# Reading a nanobody interface on a glutaredoxin domain, swap by swap

The target, a glutaredoxin domain-containing protein: MVEIIMFTGDTCGKCKGAKFNLGNLPPEAKEKLNLIERNVDQDPMAKRILTEKMGLNTLPTFVIDGNYDKPLIGFEENMGKIMEVLGL

The starting nanobody (VHH): QVQLVESGGGLVQAGGSLRLSCAASRSDVRLFFMGWYRQAPGKQRELVADIDDDGNTNYADSVKGRFTIARDNAKNTAYLQMNSLKPEDTAVYYCNAFLTTRGMRELWGQGTQVTVSS

In silico complex, binder last:
């Protein structure tokens, strides 16, 4: 299992694209994926983590296996890395 | 190696009360926040309440006025007092914390079943 936290927002079009792509992964990859969405517009503490502790304001931002010190900023920019950790 | 140890769940009649506790296994770490999420079968996990290291609180609209969160920073322990419980509060409650000592990590408890009968 690979835990991927995805920081999202209510008006984030790129987040919708990322969710769509992750939802259409092959079954083998989906079995490996534990996707946890943190919507910063619905969860004020998630916004504070992203902005105050991680120093970011870009959505979507991904955290793989709890490594908040090395976030992946942007889905298109990191699609290859994300697919690689899922065995694709 | 920090774990969250949860307690206090169970079965209660509607209108009753429960108190959840969540303690970090070490006191020598700094937690930016502590809080609870809950998840009912077939539903998404949702925020219930959280409290930061300065004592600022946040509550889901569905629990405001009924639930109170508090924290003891010396013990790295949070408490959720749940009053006037309703059947719709039935869920698994997950303690959650964000650790900032020696790197940033988010911690989740094992989950505690809360069941409210009508």
């Amino acid at each position: 299992m690979v835990e991927i936290i995805m920081f999202t927002g209510d008006t984030c079009g790129k987040c919708k694209g990322a969710k769509f792509n992750l939802g259409n992964l092959p079954p083998e990859a989906k079995e490996k994926l534990n996707l946890i969405e943190r919507n910063v517009d619905q969860d004020p503490m998630a916004k504070r983590i992203l902005t105050e502790k991680m120093g970011l304001n870009t959505l979507p931002t991904f955290v793989i296996d709890g490594n908040y010190d090395k976030p992946l900023i942007g889905f298109e920019e990191n699609m290859g890395k994300i697919m690689e950790v899922l065995g694709l | 190696q920090v774990q969250l140890v949860e307690s206090g769940g169970g079965l209660v009649q509607a209108g009753g009360s429960l108190r959840l506790s969540c303690a970090a296994s070490r006191s020598d770490v700094r937690l930016f926040f502590m809080g609870w999420y809950r998840q009912a079968p077939g539903k998404q996990r949702e925020l219930v309440a959280d409290i930061d290291d300065d004592g600022n609180t946040n509550y889901a609209d569905s629990v405001k006025g009924r639930f109170t969160i508090a924290r003891d920073n010396a013990k790295n322990t949070a408490y959720l007092q749940m009053n006037s419980l309703k059947p719709e509060d039935t869920a698994v409650y997950y303690c959650n914390a964000f650790l900032t000592t020696r790197g940033m990590r988010e911690l989740w408890g094992q989950g505690t079943q809360v069941t409210v009968s009508s």

The site took in the target's helical residues P44, M45, R48, I49, E52, K53 and M54, strand residues I5 and R38, and loop residues D43, G66, Y68 and D69. It thus mixed hydrophobic side chains with charges of both signs. Numbering runs sequentially along each chain and follows no antibody scheme.

All structures and binding outcomes here were computed, and none was measured in the lab. Each variant was built on the best design so far, the current lead, and every swap was in the nanobody.

## 1. D50E and F98H

D50 in CDR2 lay against the target's M45, close to the like charge of its D43. F98 in CDR3 packed on the target's I49, K53 and Y68. Predicted affinity after D50E and F98H stood far below that of the current lead, still the starting design.

No reliable pose emerged. Glutamate kept the negative charge and histidine made a hydrophobic contact more polar, so either could have hurt.

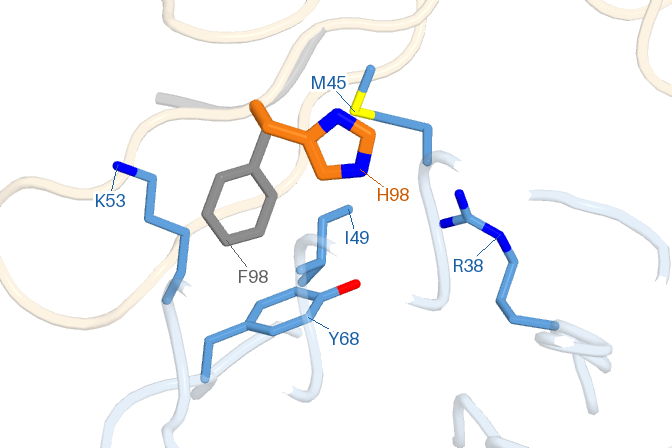
F98H laid onto the earlier pose near the target's I49, K53 and Y68, with the old side chain gray, the new one orange and target residues blue. Throughout, dashed lines are the polar contacts of just the one model drawn; only those that persist from model to model count as bonds in the text.

## 2. D50S and E106Y

D50S removed the charge near the target's D43. E106Y replaced a CDR3 glutamate that formed a salt bridge with the target's R38 and both hydrogen-bonded to and packed on its Y68. According to the prediction, this variant bound much worse than the current lead.

The nanobody could not be placed with confidence. Losing the salt bridge was a plausible cause, though the swaps could not be judged separately.

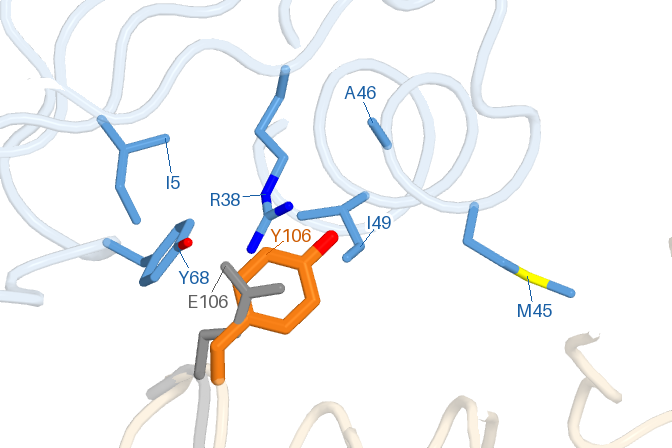
E106Y near the target's R38, I49 and Y68.

## 3. N96D

N96 in CDR3 only grazed the target's R38. With N96D, computed affinity was about unchanged, and the current lead stayed.

D96 formed a salt bridge with R38, and the nanobody's R105 gained contact with the target's N67. Since E106 already paired with R38, another acid may have added too little to repay the cost of shedding its water.

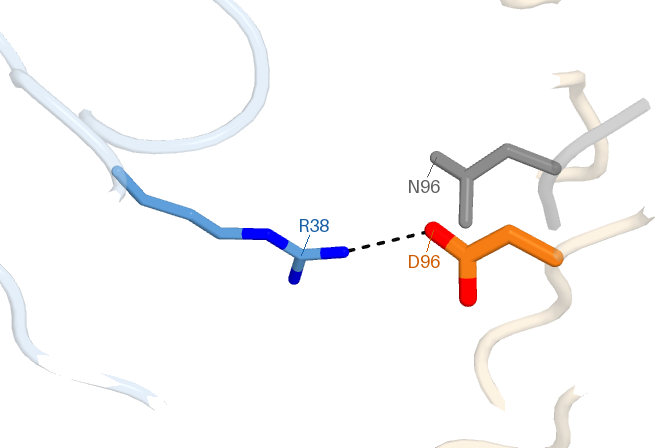
N96D beside the target's R38.

## 4. F98Y

This swap added just a hydroxyl to the ring nestled against the target's I49, K53 and Y68. Modelled affinity after F98Y fell far below the current lead's.

The pose became uncertain. Perhaps the hydroxyl lacked room or a hydrogen-bond partner. This also suggested that changing F98 could have been enough to sink variant 1.

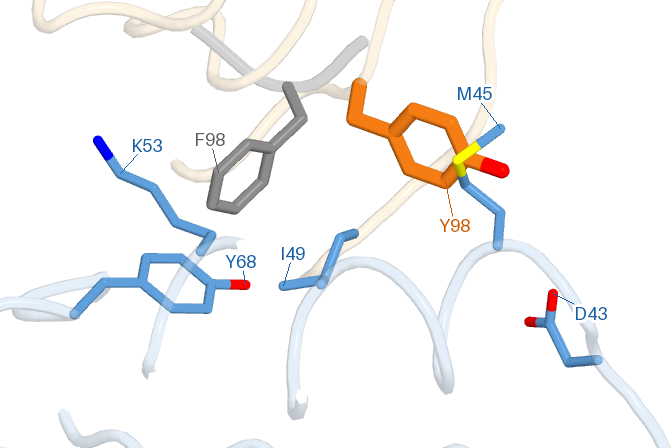
F98Y among the target's I49, K53 and Y68.

## 5. D50T and E106L

D50T put a neutral, branched residue by the target's D43 and M45, while E106L replaced the polar partner of its R38 and Y68 with a hydrocarbon. The variant was predicted to bind far more weakly than the current lead.

There was no dependable pose. Leucine can form neither a salt bridge nor a side-chain hydrogen bond, but as in variant 2, the accompanying swap left the cause open.

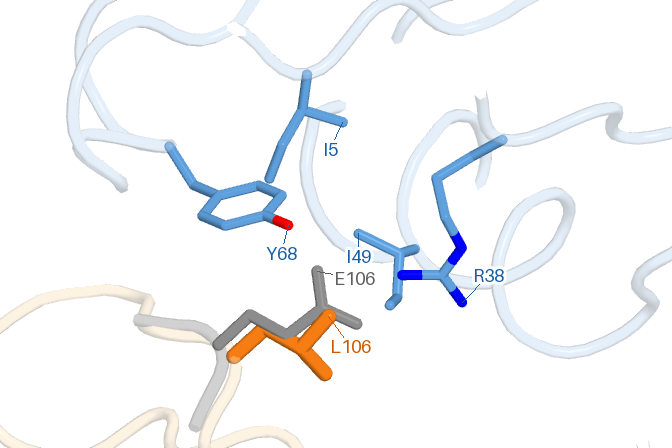
E106L near the target's R38, I49 and Y68.

## 6. F32L and F98Y

F32 in CDR1 spread across the target's M45, R48, I49 and K53, while F98 touched its I49, K53 and Y68. With F32L and F98Y together, expected affinity worsened relative to the current lead.

No trustworthy pose was found. The drop was milder than with F98Y alone, but comparing uncertain complexes said little about leucine at 32.

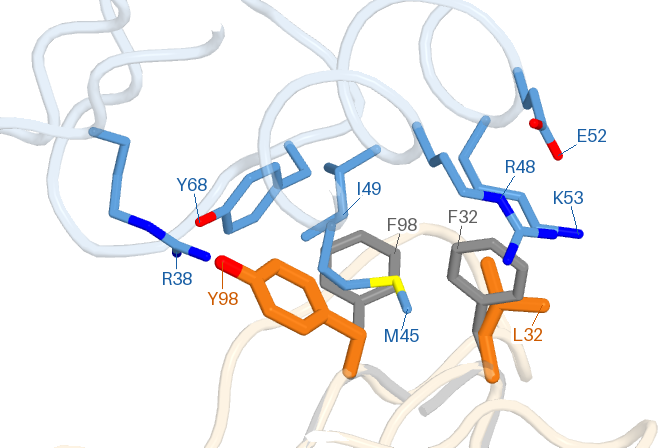
F32L and F98Y laid onto the earlier pose, with the target's M45, R48, I49, K53 and Y68.

## 7. E106K

This swap reversed the charge of the residue that held the target's R38 and Y68. Predicted affinity after E106K stood far below that of the current lead.

The model settled on no convincing pose. Lysine would trade attraction to R38 for repulsion, and this lone swap pointed to a need for the acid.

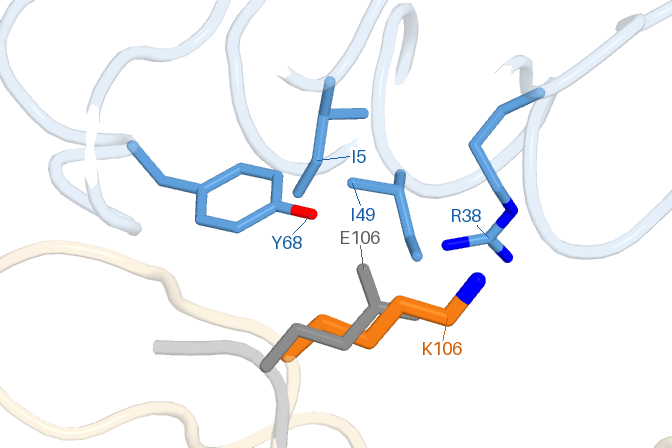
E106K laid onto the earlier pose near the target's R38 and Y68.

## 8. D50G

D50G removed the side chain that touched the target's M45 and sat near its D43. According to the prediction, the variant bound better than the current lead, and it took over.

G50 made no lasting target contact, so the gain probably came from relieving repulsion with D43. Serine and threonine had removed that charge too, but the accompanying E106 swaps may have masked any benefit.

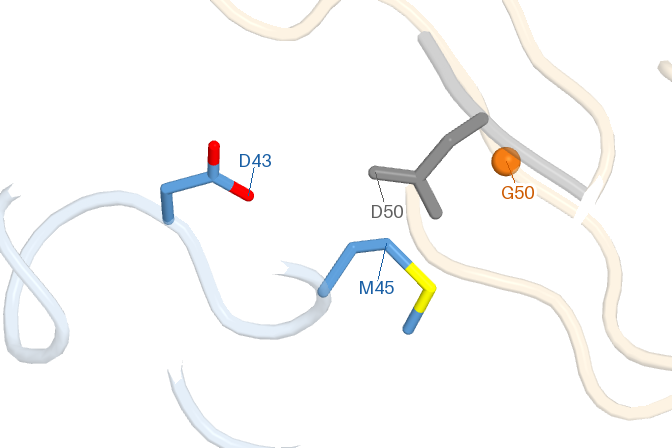
D50G near the target's D43 and M45.

## 9. F33L

In the D50G lead, F33 of CDR1 rested on the target's M45, without the I49 contact it had at the start. Computed affinity improved with F33L, which was carried forward.

L33 touched both M45 and I49. A smaller, more flexible hydrophobic side chain may have fitted this helix face better than a flat ring.

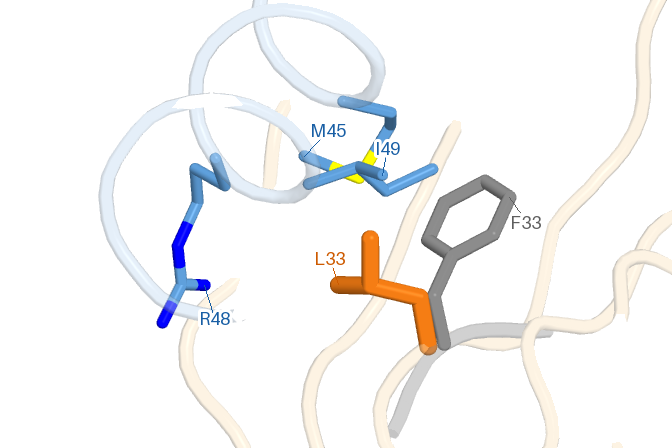
F33L beside the target's M45, R48 and I49.

## 10. M104R

M104 in CDR3 packed on the target's K53, M54, Y68 and D69, and its backbone hydrogen-bonded to D69. Modelled affinity after M104R was far below the current lead's.

R104 made a salt bridge with D69 and hydrogen bonds to the backbone of K53 and Y68, but methionine's packing and its backbone bond were gone. The new polar contacts apparently could not replace that close fit.

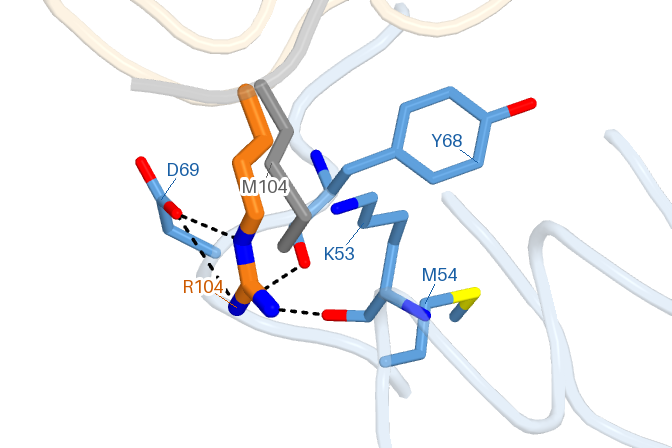
M104R among the target's K53, M54, Y68 and D69.

## 11. N56D and N58E

Both swaps added negative charge to CDR2. N56 had no consistent target contact, and N58 leaned on the target's P44 and M45. The variant was predicted to bind better than the current lead and replaced it, keeping both swaps.

E58 retained the P44 and M45 contacts, while D56 just brushed the target's R48. Attraction to that arginine may have helped, but the contacts explained little, and neither swap could be credited alone.

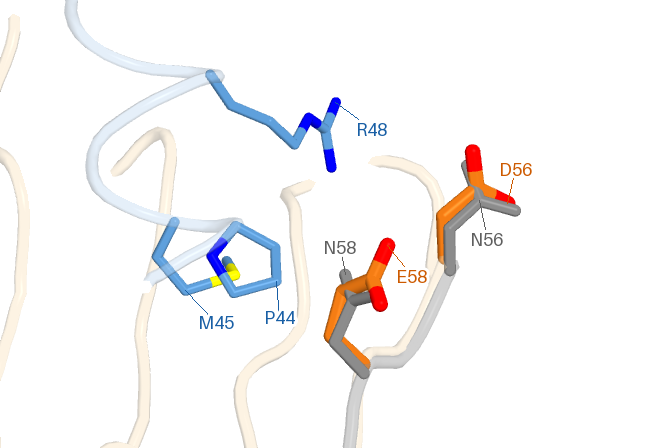
N56D and N58E near the target's P44, M45 and R48.

## 12. E106F

E106 still formed its salt bridge to the target's R38 and its hydrogen bond to Y68. With phenylalanine there, expected affinity worsened greatly against the current lead.

The pose was unreliable. As an uncharged replacement, phenylalanine suggested that the trouble with E106K went beyond repulsion: glutamate's own interactions seemed to be needed.

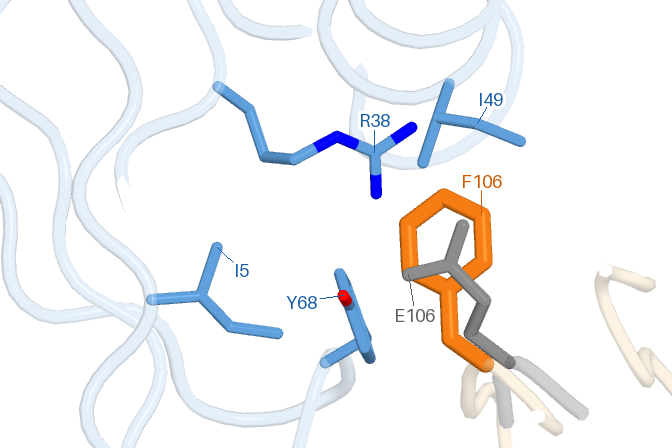
E106F near the target's R38, I49 and Y68.

## 13. F98E and G103Y

F98E put an acid where the ring met the target's I49, K53 and Y68. G103Y added bulk at a CDR3 glycine that scarcely reached the target's D69. Predicted affinity after these swaps stood far below the current lead's.

No clear pose resulted. Losing the hydrophobic ring fitted the earlier results at 98, though replacing glycine could also have distorted the loop.

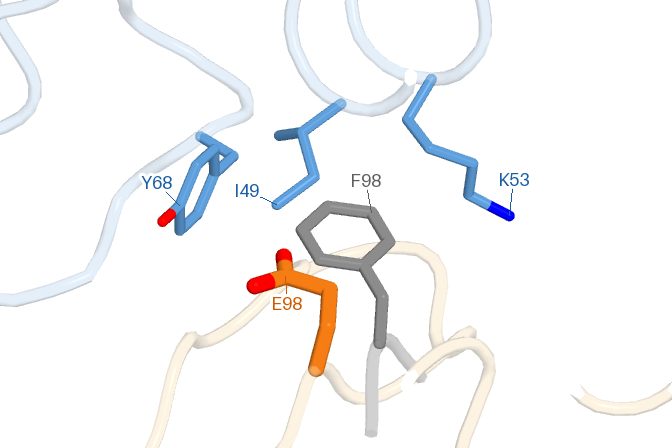
F98E near the target's I49, K53 and Y68.

## 14. D52V

D52 in CDR2 lay against the target's R48 and formed a salt bridge with it. According to the prediction, the D52V variant bound better than the current lead, and it became the new one.

V52 packed on both M45 and R48, while the nanobody's D54 and D56 formed salt bridges with R48. The likely benefit was added hydrophobic contact, with neighboring acids taking over the charge pairing. Because D56 came from variant 11, the gain may have depended on that earlier change.

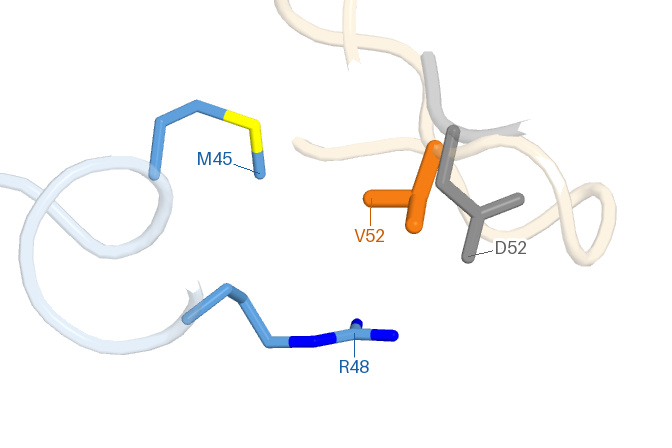
D52V beside the target's M45 and R48.

## 15. V52W

This swap greatly enlarged the side chain resting on the target's M45 and R48. With V52W, computed affinity dropped far below the current lead's.

W52 kept those contacts and also reached the target's P44, so the contacts alone did not explain the loss. The bulky ring may have crowded the helix or disturbed the seating of CDR2.

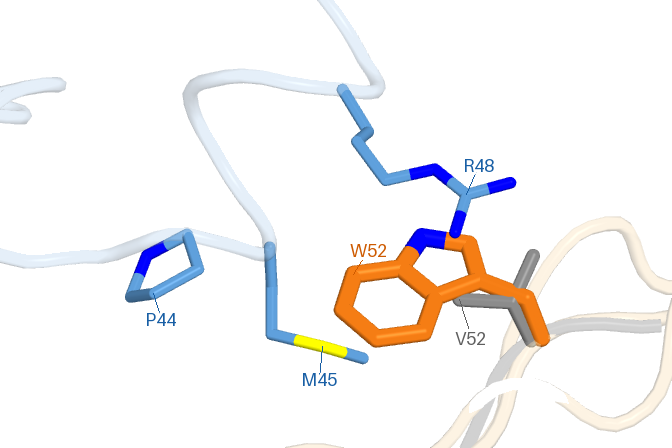
V52W near the target's P44, M45 and R48.

## 16. M104V

M104V kept a hydrophobic residue but shortened the one spanning the target's K53, M54, Y68 and D69. Modelled affinity after the swap stood far below that of the current lead.

V104 touched only Y68, and the backbone bond to D69 was lost. Arginine had offered length and valine hydrophobicity, but this position seemed to need both.

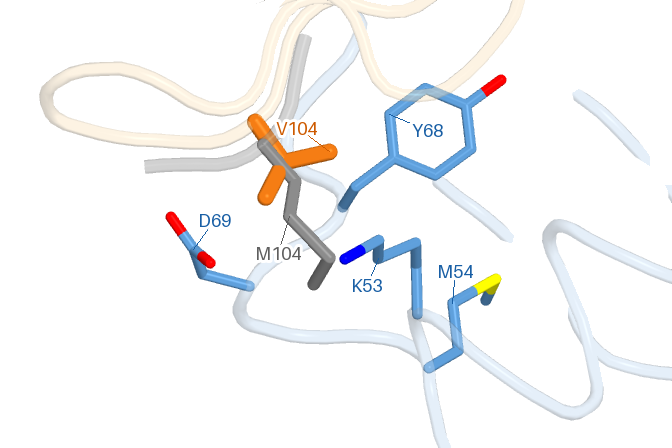
M104V with the target's K53, M54, Y68 and D69.

## 17. E106F

E106F was tried again, now on the lead carrying D52V, where E106 still engaged the target's R38 and Y68. The variant was predicted to bind much worse than the current lead.

This time there was a pose to inspect. F106 packed on the target's I49 and Y68, but glutamate's salt bridge and hydrogen bond were gone, as was the hydrogen bond from the nanobody's framework Y37 to R38. Extra packing apparently could not make up for deserting that arginine.

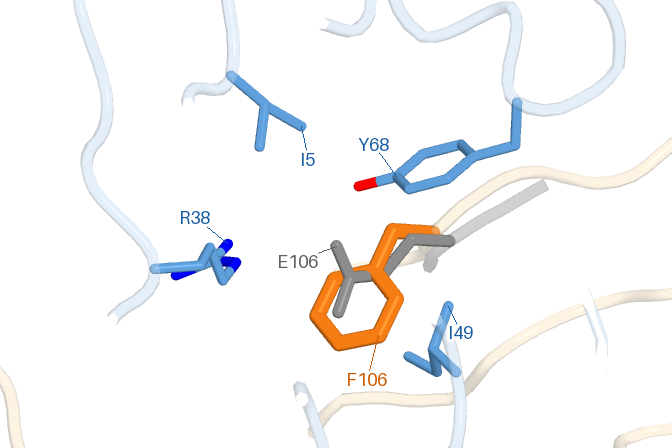
E106F among the target's I5, R38, I49 and Y68.

## What this target wants from a binder

The best design was variant 14, carrying F33L, D50G, D52V, N56D and N58E. Its predicted binding was far better than the start's, with a confidently modelled interface.

Its sequence: QVQLVESGGGLVQAGGSLRLSCAASRSDVRLFLMGWYRQAPGKQRELVAGIVDDGDTEYADSVKGRFTIARDNAKNTAYLQMNSLKPEDTAVYYCNAFLTTRGMRELWGQGTQVTVSS

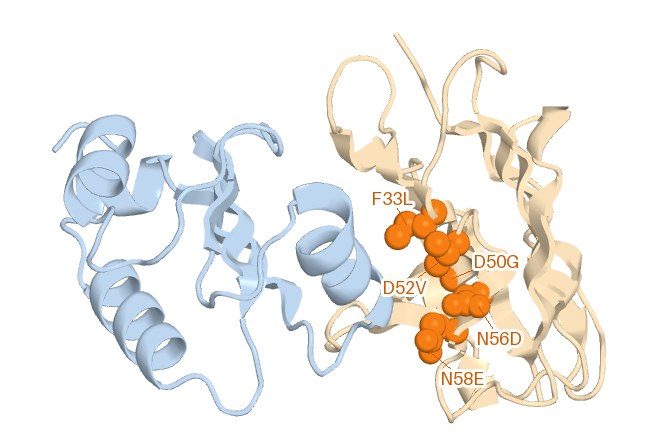
The final complex, with the target pale blue, the nanobody pale orange and side chains changed from the start as orange spheres.

The predictions favored keeping the CDR3 anchors: phenylalanine at 98 against the target's I49, K53 and Y68, a long hydrophobic methionine at 104 reaching its M54, and glutamate at 106 for its R38 and Y68. Every variant that replaced one of these was predicted to bind worse.

Along the target's M45, R48 and I49, they favored modest hydrophobic residues, leucine at 33 and valine at 52, with acids at 54 and 56 pairing with R48. Glycine suited position 50, near the target's D43, and E58 covered its P44 and M45. The nanobody's F32, Y37, L47 and T100 completed the interface, though none was tested alone.

The predictions argued against an acid at 50, a hydroxyl on the ring at 98, great bulk at 52, a short or charged residue at 104, and any loss of the acid at 106. A new salt bridge was not enough to improve predicted affinity at either 96 or 104, so it is worth weighing against the packing it might displace.